The target was ureidoglycolate hydrolase from Pseudomonadota.

Target sequence: MTSESARLAGEVTVIQLTVEAATPEALAPFGAVIGRQAPVTPVSVDFYKGAVKMSYPARFVCDHPVEVTLAQMDRRAGEVRYMERHFQHTQSFLPLAGKPFVAVMAPPSDGDLPDLSQVRAFRFDGTAGFAMHLGTWHEFPFAVEDGTDLVVLLSSQTGYDLKAKDAVTEEAHGPDLDKKDIVARTGNVFRFELS

Starting nanobody (VHH), numbered sequentially along the chain: QVQLVESGGGLVQAGGSLRLSCAASGFSVDNASAHWYRQAPGKEREWVAAILLGVGASHYADSVKGRFTISRDNAKNTVYLQMNSLKPEDTAVYYCNVKAYDDGGLLSDYWGQGTQVTVSS

Predicted starting complex, target first:
């Protein structure tokens, strides 16, 4: 039996990810940090005698109505089977209550799949959000604690693309969304420790 | 100023090939995408293919996968759709669409005028 035949018969290789701190420098290939640690200077306008300082750490790019959604997350197994990317918006995650979460991502790739050697897991401490670049590969964030809430900014097109998902593979391919079964396509699954 | 000009449509026999071009300039390729859509008479506009202009990643509607290839040449400010193994069902007006910031930094959704592709049996 060849390696390919064994993989088709359900054998899967586990890639263990180390969970890294979510710093602006480490995250730059994936997107922009939204928070005080973002490497941007507030605009120099004197709002309310300095009581309000505004900066533009990220830009939300979207071609359709923006959906402002609430994701109410409980802890789940730190395992990544599917990864997705967006062609029409810079999907963003904003924590509501200062609770940590883990984002698993790969930089935009020019190919049909993420570069598996570039998949990373980042722990956000709840004080900052994140706006992904167009094409950043990702899975939905993972709660470290039950009852972790995120505001998610996304395109209304994503919902339409998900409704057209393949019933067998659960992949979705539309004008915005490209969601792929990484295990089925590569024989690899990512795992990491939530903490 | 963003400008989109489509070309390359025409009449072709089934099994033939055409290459569509979309001259698309006046924007930063970073965080920009291009798409081809098509619309047949009496039908809704249908997404065909997408490309991220920065990294060059592409993907396709199932109905064209393996037959059509989207590509870009940023030096020439041009997006292409290579259409092979054409079928009568591919008959439509094809539209180029770019989603990008213009020179003023405003997010804009740009559409071309469309180019007719007719595939005869």
């Amino acid at each position: 039996m060849t390696s390919e035949s064994a993989r088709l018969a359900g054998e899967v290789t586990v890639i263990q990810l180390t969970v890294e701190a979510a710093t602006p420098e480490a995250l730059a290939p994936f997107g922009a940090v939204i928070g005080r640690q973002a490497p941007v200077t507030p605009v120099s306008v004197d709002f309310y005698k300095g009581a309000v300082k505004m900066s533009y750490p990220a830009r939300f790019v979207c071609d359709h109505p923006v959906e402002v959604t609430l994701a109410q997350m409980d802890r789940r197994a730190g395992e990544v089977r599917y990864m997705e990317r967006h062609f029409q918006h810079t999907q963003s995650f904003l924590p509501l209550a200062g609770k940590p979460f883990v984002a698993v991502m790969a930089p935009p790739s020019d190919g049909d799949l993420p570069d598996l050697s570039q998949v990373r897991a980042f722990r956000f401490d709840g004080t900052a959000g994140f706006a992904m670049h167009l094409g950043t590969w990702h899975e939905f964030p993972f709660a470290v604690e039950d009852g972790t809430d995120l505001v998610v900014l996304l395109s209304s097109q994503t919902g339409y693309d998900l409704k057209a998902k393949d019933a067998v593979t659960e992949e979705a391919h539309g004008p915005d969304l490209d969601k792929k079964d990484i295990v089925a396509r590569t024989g690899n699954v990512f795992r990491f420790e939530l903490s | 100023q963003v400008q989109l000009v489509e070309s390359g449509g025409g009449l072709v026999q089934a099994g033939g090939s055409l290459r569509l071009s979309c001259a698309a300039s006046g924007f930063s390729v970073d965080n920009a995408s291009a798409h081809w859509y098509r619309q047949a008479p009496g039908k809704e506009r249908e997404w065909v293919a997408a490309i991220l202009l920065g990294v060059g990643a592409s993907h396709y509607a199932d109905s064209v996968k393996g037959r059509f290839t989207i590509s870009r040449d940023n030096a020439k400010n041009t997006v292409y759709l290579q259409m092979n193994s054409l079928k009568p069902e591919d008959t439509a007006v094809y539209y180029c669409n770019v989603k990008a910031y213009d020179d003023g930094g405003l997010l804009s959704d740009y559409w071309g005028q469309g180019t007719q592709v007719t595939v005869s049996s």

All structures and binding effects described here were predicted by computation, and none was measured in a laboratory.

## Step 1: N31D+V55T

Predicted binding was reduced by N31D+V55T, and the starting design remained the current lead. Binder N31 in CDR1 had rested against target L134, and V55 in CDR2 against target P108 and S109. The variant could not be placed reliably, and the effects of the two swaps could not be separated.

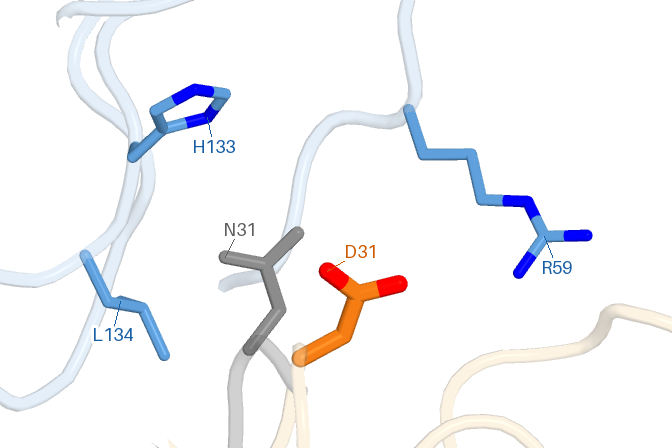
N31D near target R59, H133 and L134, with the old side chain in gray, the new one in orange and target residues in blue. Here and below, any dashes link polar atoms that lie close in one sampled model; the text follows the consensus of the predictions, so the two can differ.

## Step 2: A32V+Y101Q

A32V+Y101Q left predicted binding essentially unchanged and was not kept. Binder position 32 in CDR1 only grazed target L134 with either side chain. In CDR3, Y101 had leaned on target V61, whereas Q101 lay against target R59 and hydrogen-bonded to it, possibly an even trade.

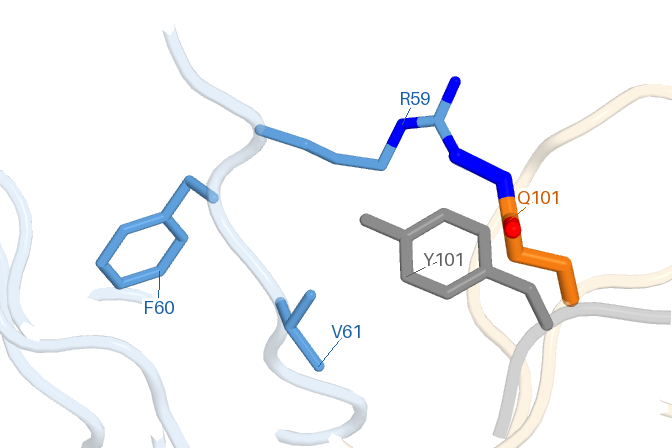
Y101Q beside target R59, F60 and V61.

## Step 3: N31I+L52Q

The N31I+L52Q variant came out far behind in the prediction and had no dependable pose. Binder N31 had touched target L134, while L52 in CDR2 had covered both F87 and L134. A polar amide may suit that hydrophobic patch poorly, although L52Q was not tested alone.

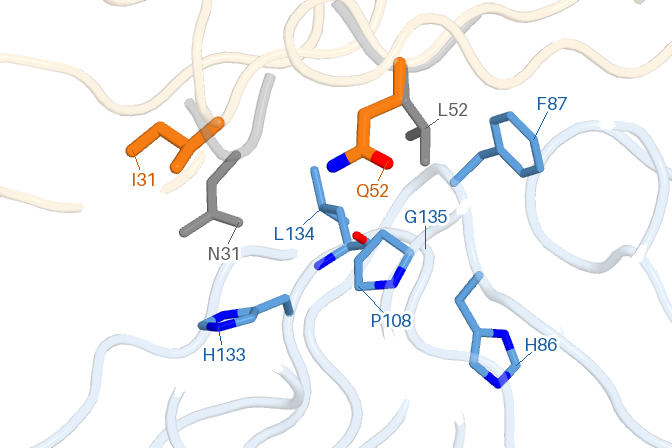
L52Q and N31I laid onto the earlier pose, near target F87, P108, H133 and L134.

## Step 4: V55D

With V55D, predicted binding was reduced. The binder's valine had offered a nonpolar surface to target P108 and S109. No reliable pose emerged for the variant, but a carboxylate is costly to shield from water and would probably gain little beside a proline ring.

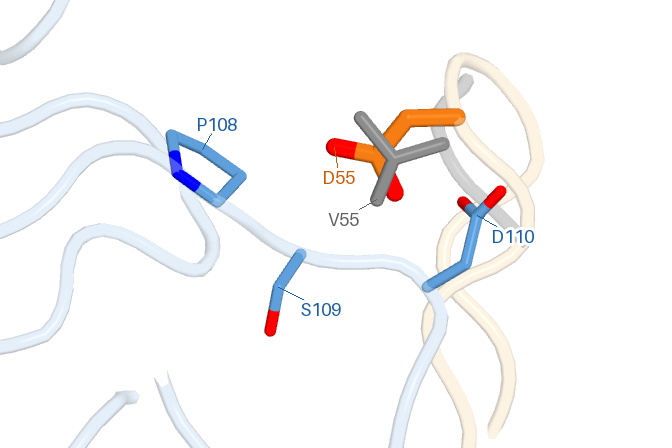
V55D with target P108, S109 and D110.

## Step 5: V55E

V55E greatly reduced predicted binding, again leaving the pose uncertain. A longer acid was thus no substitute for valine against target P108 and S109. Together, the two single swaps suggested that this site disfavored negative charge.

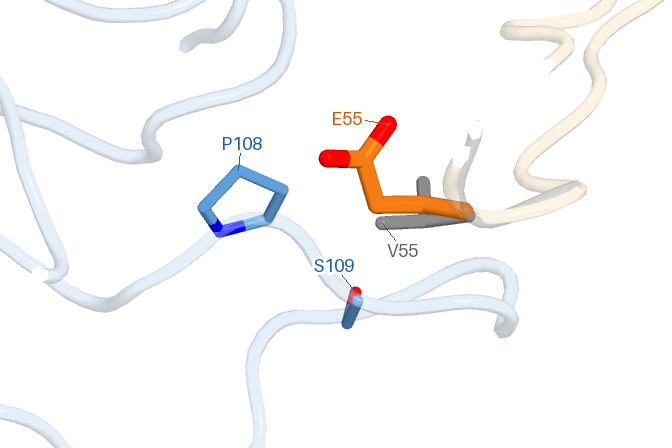
V55E next to target P108 and S109.

## Step 6: H59W+D109Y

Predicted binding was about the same with H59W+D109Y, so the current lead stood. In CDR2, W59 preserved the histidine's contacts with target F87 and D178 and its hydrogen bond to the G174 backbone, and also reached H173. In CDR3, D109 had skimmed target D63, while Y109 settled against V61.

The pose shifted, with binder Y37 switching its hydrogen bond from target Q88 to D63. Binder Y101 gained a bond to target H133, and S33 lost one to the target F87 backbone. Gains and losses may have cancelled.

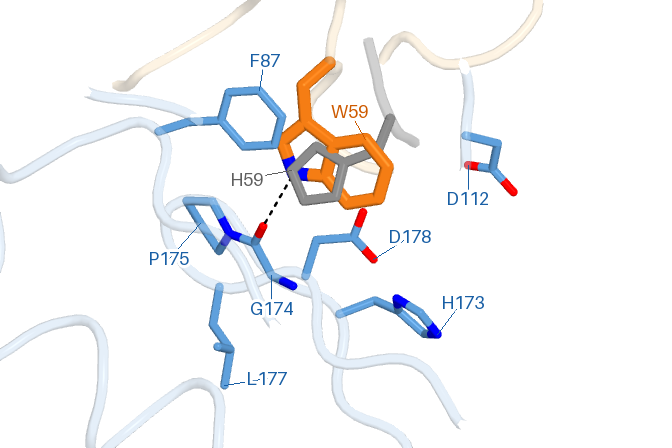
H59W among target F87, H173, G174 and D178.

## Step 7: H35W+A50Y

H35W+A50Y fell far behind in the prediction. Binder H35 in CDR1 had contacted target Q88, and A50 in CDR2 had sat against target F87. Two larger aromatic side chains may have overcrowded this region, but there was no trustworthy pose to confirm it.

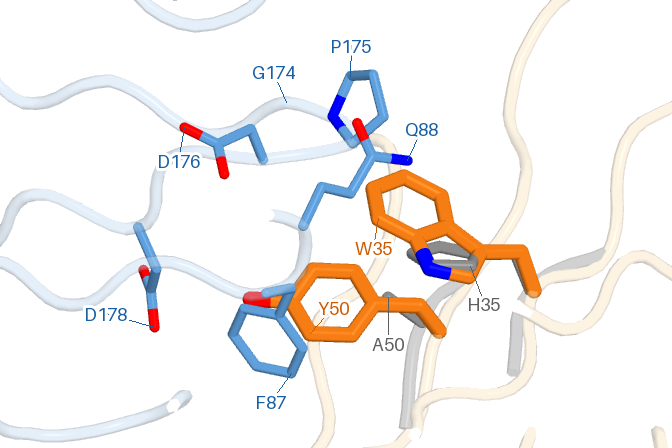
H35W and A50Y laid onto the earlier pose, near target F87, Q88, G174 and P175.

## Step 8: D103G

D103G improved predicted binding and became the current lead. Neither residue at this CDR3 position made steady contact with the target, so the contacts did not explain the gain. Removing a charge or letting the loop bend more freely might have helped.

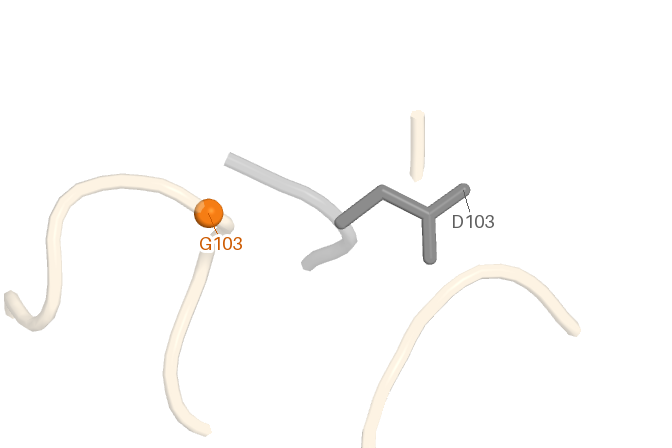
D103G, with no target residue near enough to be drawn.

## Step 9: S33E+G104R

Adding S33E+G104R reduced predicted binding. Binder S33 in CDR1 had hydrogen-bonded to the target F87 backbone, and G104 in CDR3 had brushed target R59. Both swaps replaced a small residue with a long, charged one, and without a reliable pose neither could be singled out.

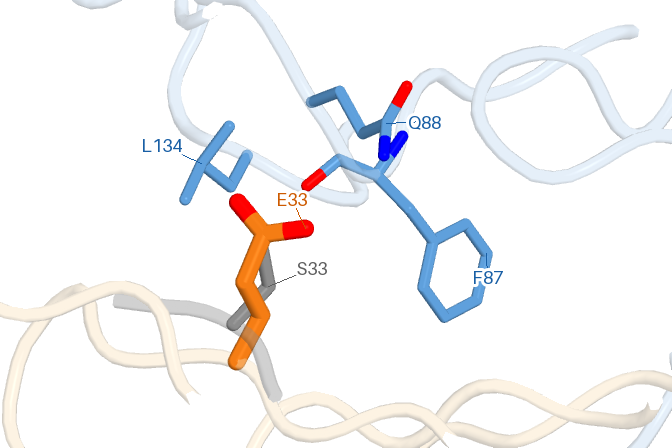
S33E near target F87, Q88 and L134.

## Step 10: I51K

Predicted binding was sharply reduced by I51K, and the variant could not be positioned with confidence. Binder I51 in CDR2 had made only glancing contact with target F87, which explained little. This position usually faces into a nanobody's core, so lysine may have disturbed the loop's support.

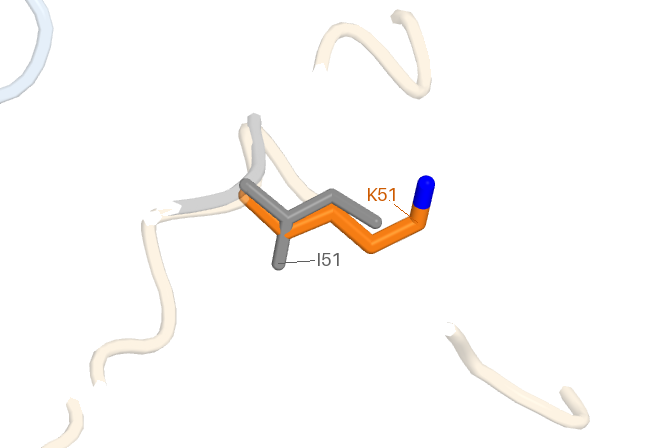
I51K, with no target residue within drawing distance.

## Step 11: N31E

N31E came out behind the current lead in the prediction. In that lead, binder N31 hydrogen-bonded to the target L134 backbone, whereas E31 merely grazed V61, H133 and L134. The backbone of binder G105 also lost its bond to target R59. In this pose, glutamate apparently offered nothing to replace those bonds.

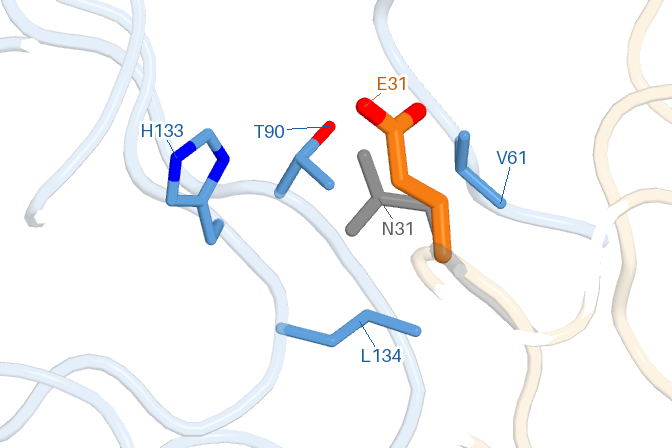
N31E with target V61, T90, H133 and L134.

## Step 12: S33V+S108N

Predicted binding improved with S33V+S108N, and both swaps were carried forward. Binder position 33 exchanged its hydrogen bond to the target F87 backbone for nonpolar contact with L134. In CDR3, N108 hydrogen-bonded to target R59, whereas serine had lacked a steady partner.

The pose moved too. Binder H35 now bonded to the target F87 backbone and Y37 to target D63, while binder N31 lost its bond to L134. The gain could have come from either swap or from both.

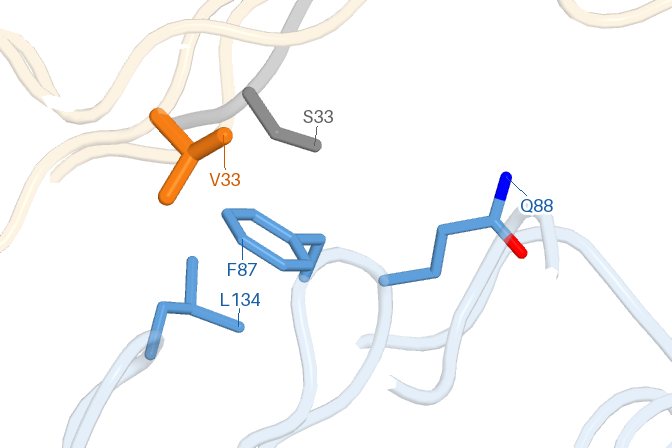
S33V beside target F87, Q88 and L134.

## Step 13: N31D+Y101N

The N31D+Y101N variant came out ahead in the prediction and became the current lead. Binder N31 had rested on target H133, and Y101 had hydrogen-bonded to it. Afterward, D31 lay against target V61, and N101 only lightly touched R59 and V61.

In the shifted pose, binder V33 moved from target L134 to F87, and binder H35 left F87 to bond with Q88 and contact P175. This reseating may have mattered more than the new side chains' own contacts.

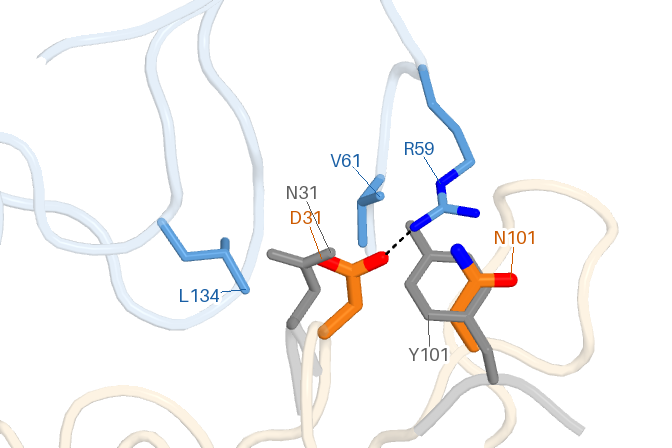
N31D and Y101N near target R59, V61 and L134, with the old binder laid onto the new pose.

## Step 14: D31E

D31E improved predicted binding and was retained. Binder D31 had lain against target V61, while E31 formed a salt bridge with target R59, probably because its extra methylene supplied the reach. Glutamate had made no such bridge in step 11, so its value appeared to depend on the intervening swaps and changes of pose.

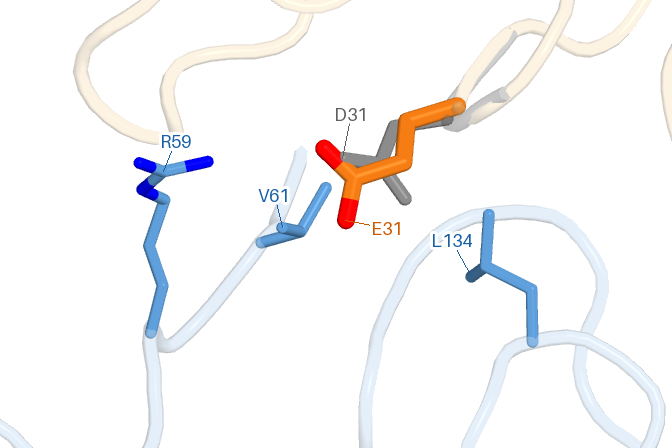
D31E with target R59, V61 and L134.

## Step 15: G103E

With G103E, predicted binding was greatly reduced. Binder G103 had skimmed target R59, and glutamate found no steady partner. Despite some new contacts elsewhere, binder G105 and L107 lost their main-chain hydrogen bonds with the target C62 backbone. Glycine had now outperformed both acids at position 103, suggesting that the loop benefited from flexibility or from the absence of negative charge.

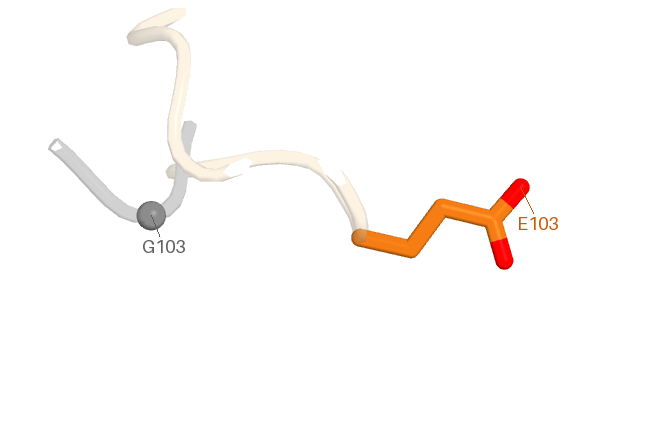
G103E, with the old binder laid onto the new pose and no target residue close enough to show.

## Step 16: S58T

S58T put the design far behind in the prediction. The backbone of binder S58 in CDR2 had hydrogen-bonded to target R85, which T58 hardly reached. The pose shifted, returning binder V33 from target F87 to L134 and costing binder H35 its bond to Q88 and contact with P175. Threonine's branched side chain may have altered the local backbone enough to unseat these contacts.

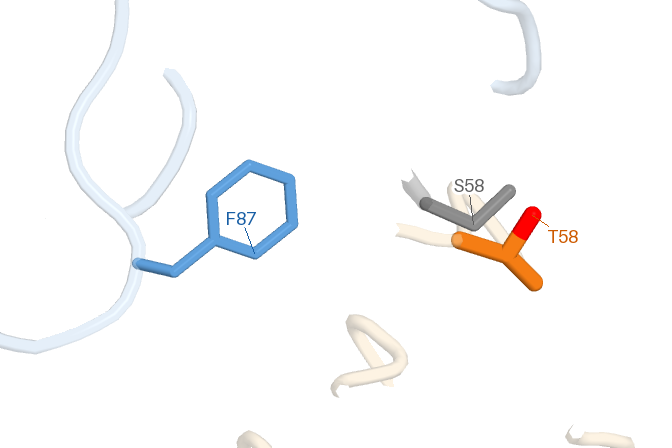
S58T near target F87.

## Step 17: V33T+N101Y

V33T+N101Y strongly reduced predicted binding, and the current lead was kept. Locally the contacts grew: binder T33 stayed against target F87 and bonded to its backbone, and Y101 pressed against target R59 and V61.

Elsewhere, binder K99 gained a salt bridge with target D63, but binder D109 also drew near that acid. Binder S58 lost its bond to target R85, and W47 lost contact with target H173. These costs may have outweighed the gains.

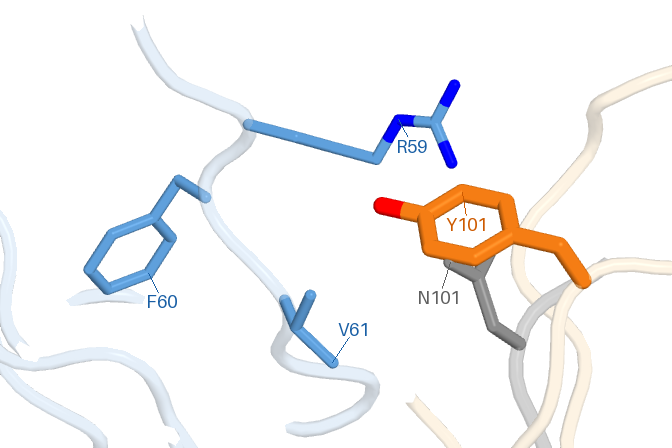
N101Y beside target R59, F60 and V61.

## The final design and what the predictions favored

The best design came from step 14 and carried N31E+S33V+Y101N+D103G+S108N. It came out far ahead of the start in the prediction, with a confidently modelled interface.

Final sequence: QVQLVESGGGLVQAGGSLRLSCAASGFSVDEAVAHWYRQAPGKEREWVAAILLGVGASHYADSVKGRFTISRDNAKNTVYLQMNSLKPEDTAVYYCNVKANDGGGLLNDYWGQGTQVTVSS

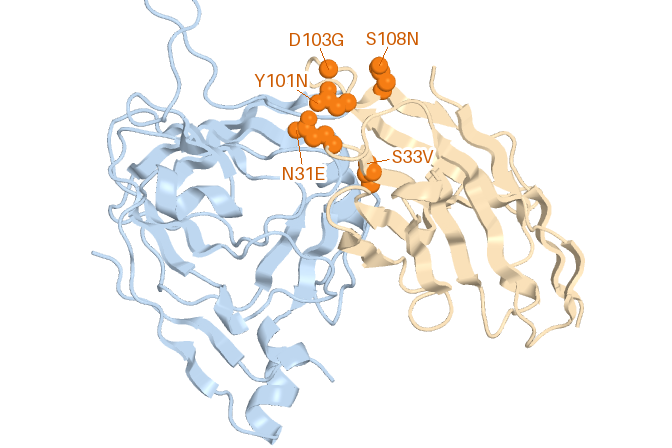
The final complex, with the target in pale blue, the binder in pale orange and side chains that differ from the start as orange spheres.

The predictions favored a binder that surrounded target F87 with small or aliphatic side chains, here V33, A50, L52 and A57, along with the ring of H59. Binder H59 and framework W47 covered the target loop around H173 and G174, and nonpolar V55 met target P108 and S109. Binder H35 supplied a hydrogen bond to target Q88, and the S58 backbone one to target R85.

Along target R59 to H64, the favored arrangement was a long acid at binder position 31, provided the pose let it reach R59, and a CDR3 with glycine at 103. Binder G105 and L107 paired their backbones with target C62, while L106 and L107 added side-chain packing. Binder D62 and K65 remained near like charges on target D166 and R185, respectively, and neither was varied.

The predictions argued against acids at binder positions 55 and 103, lysine at 51 and threonine at 58. Bulky aromatics at 35 and 50 and glutamine at 52 also looked unfavorable, though only in paired swaps. Overall, they favored preserving the backbone hydrogen bonds and the seating around target F87 over simply adding local contacts.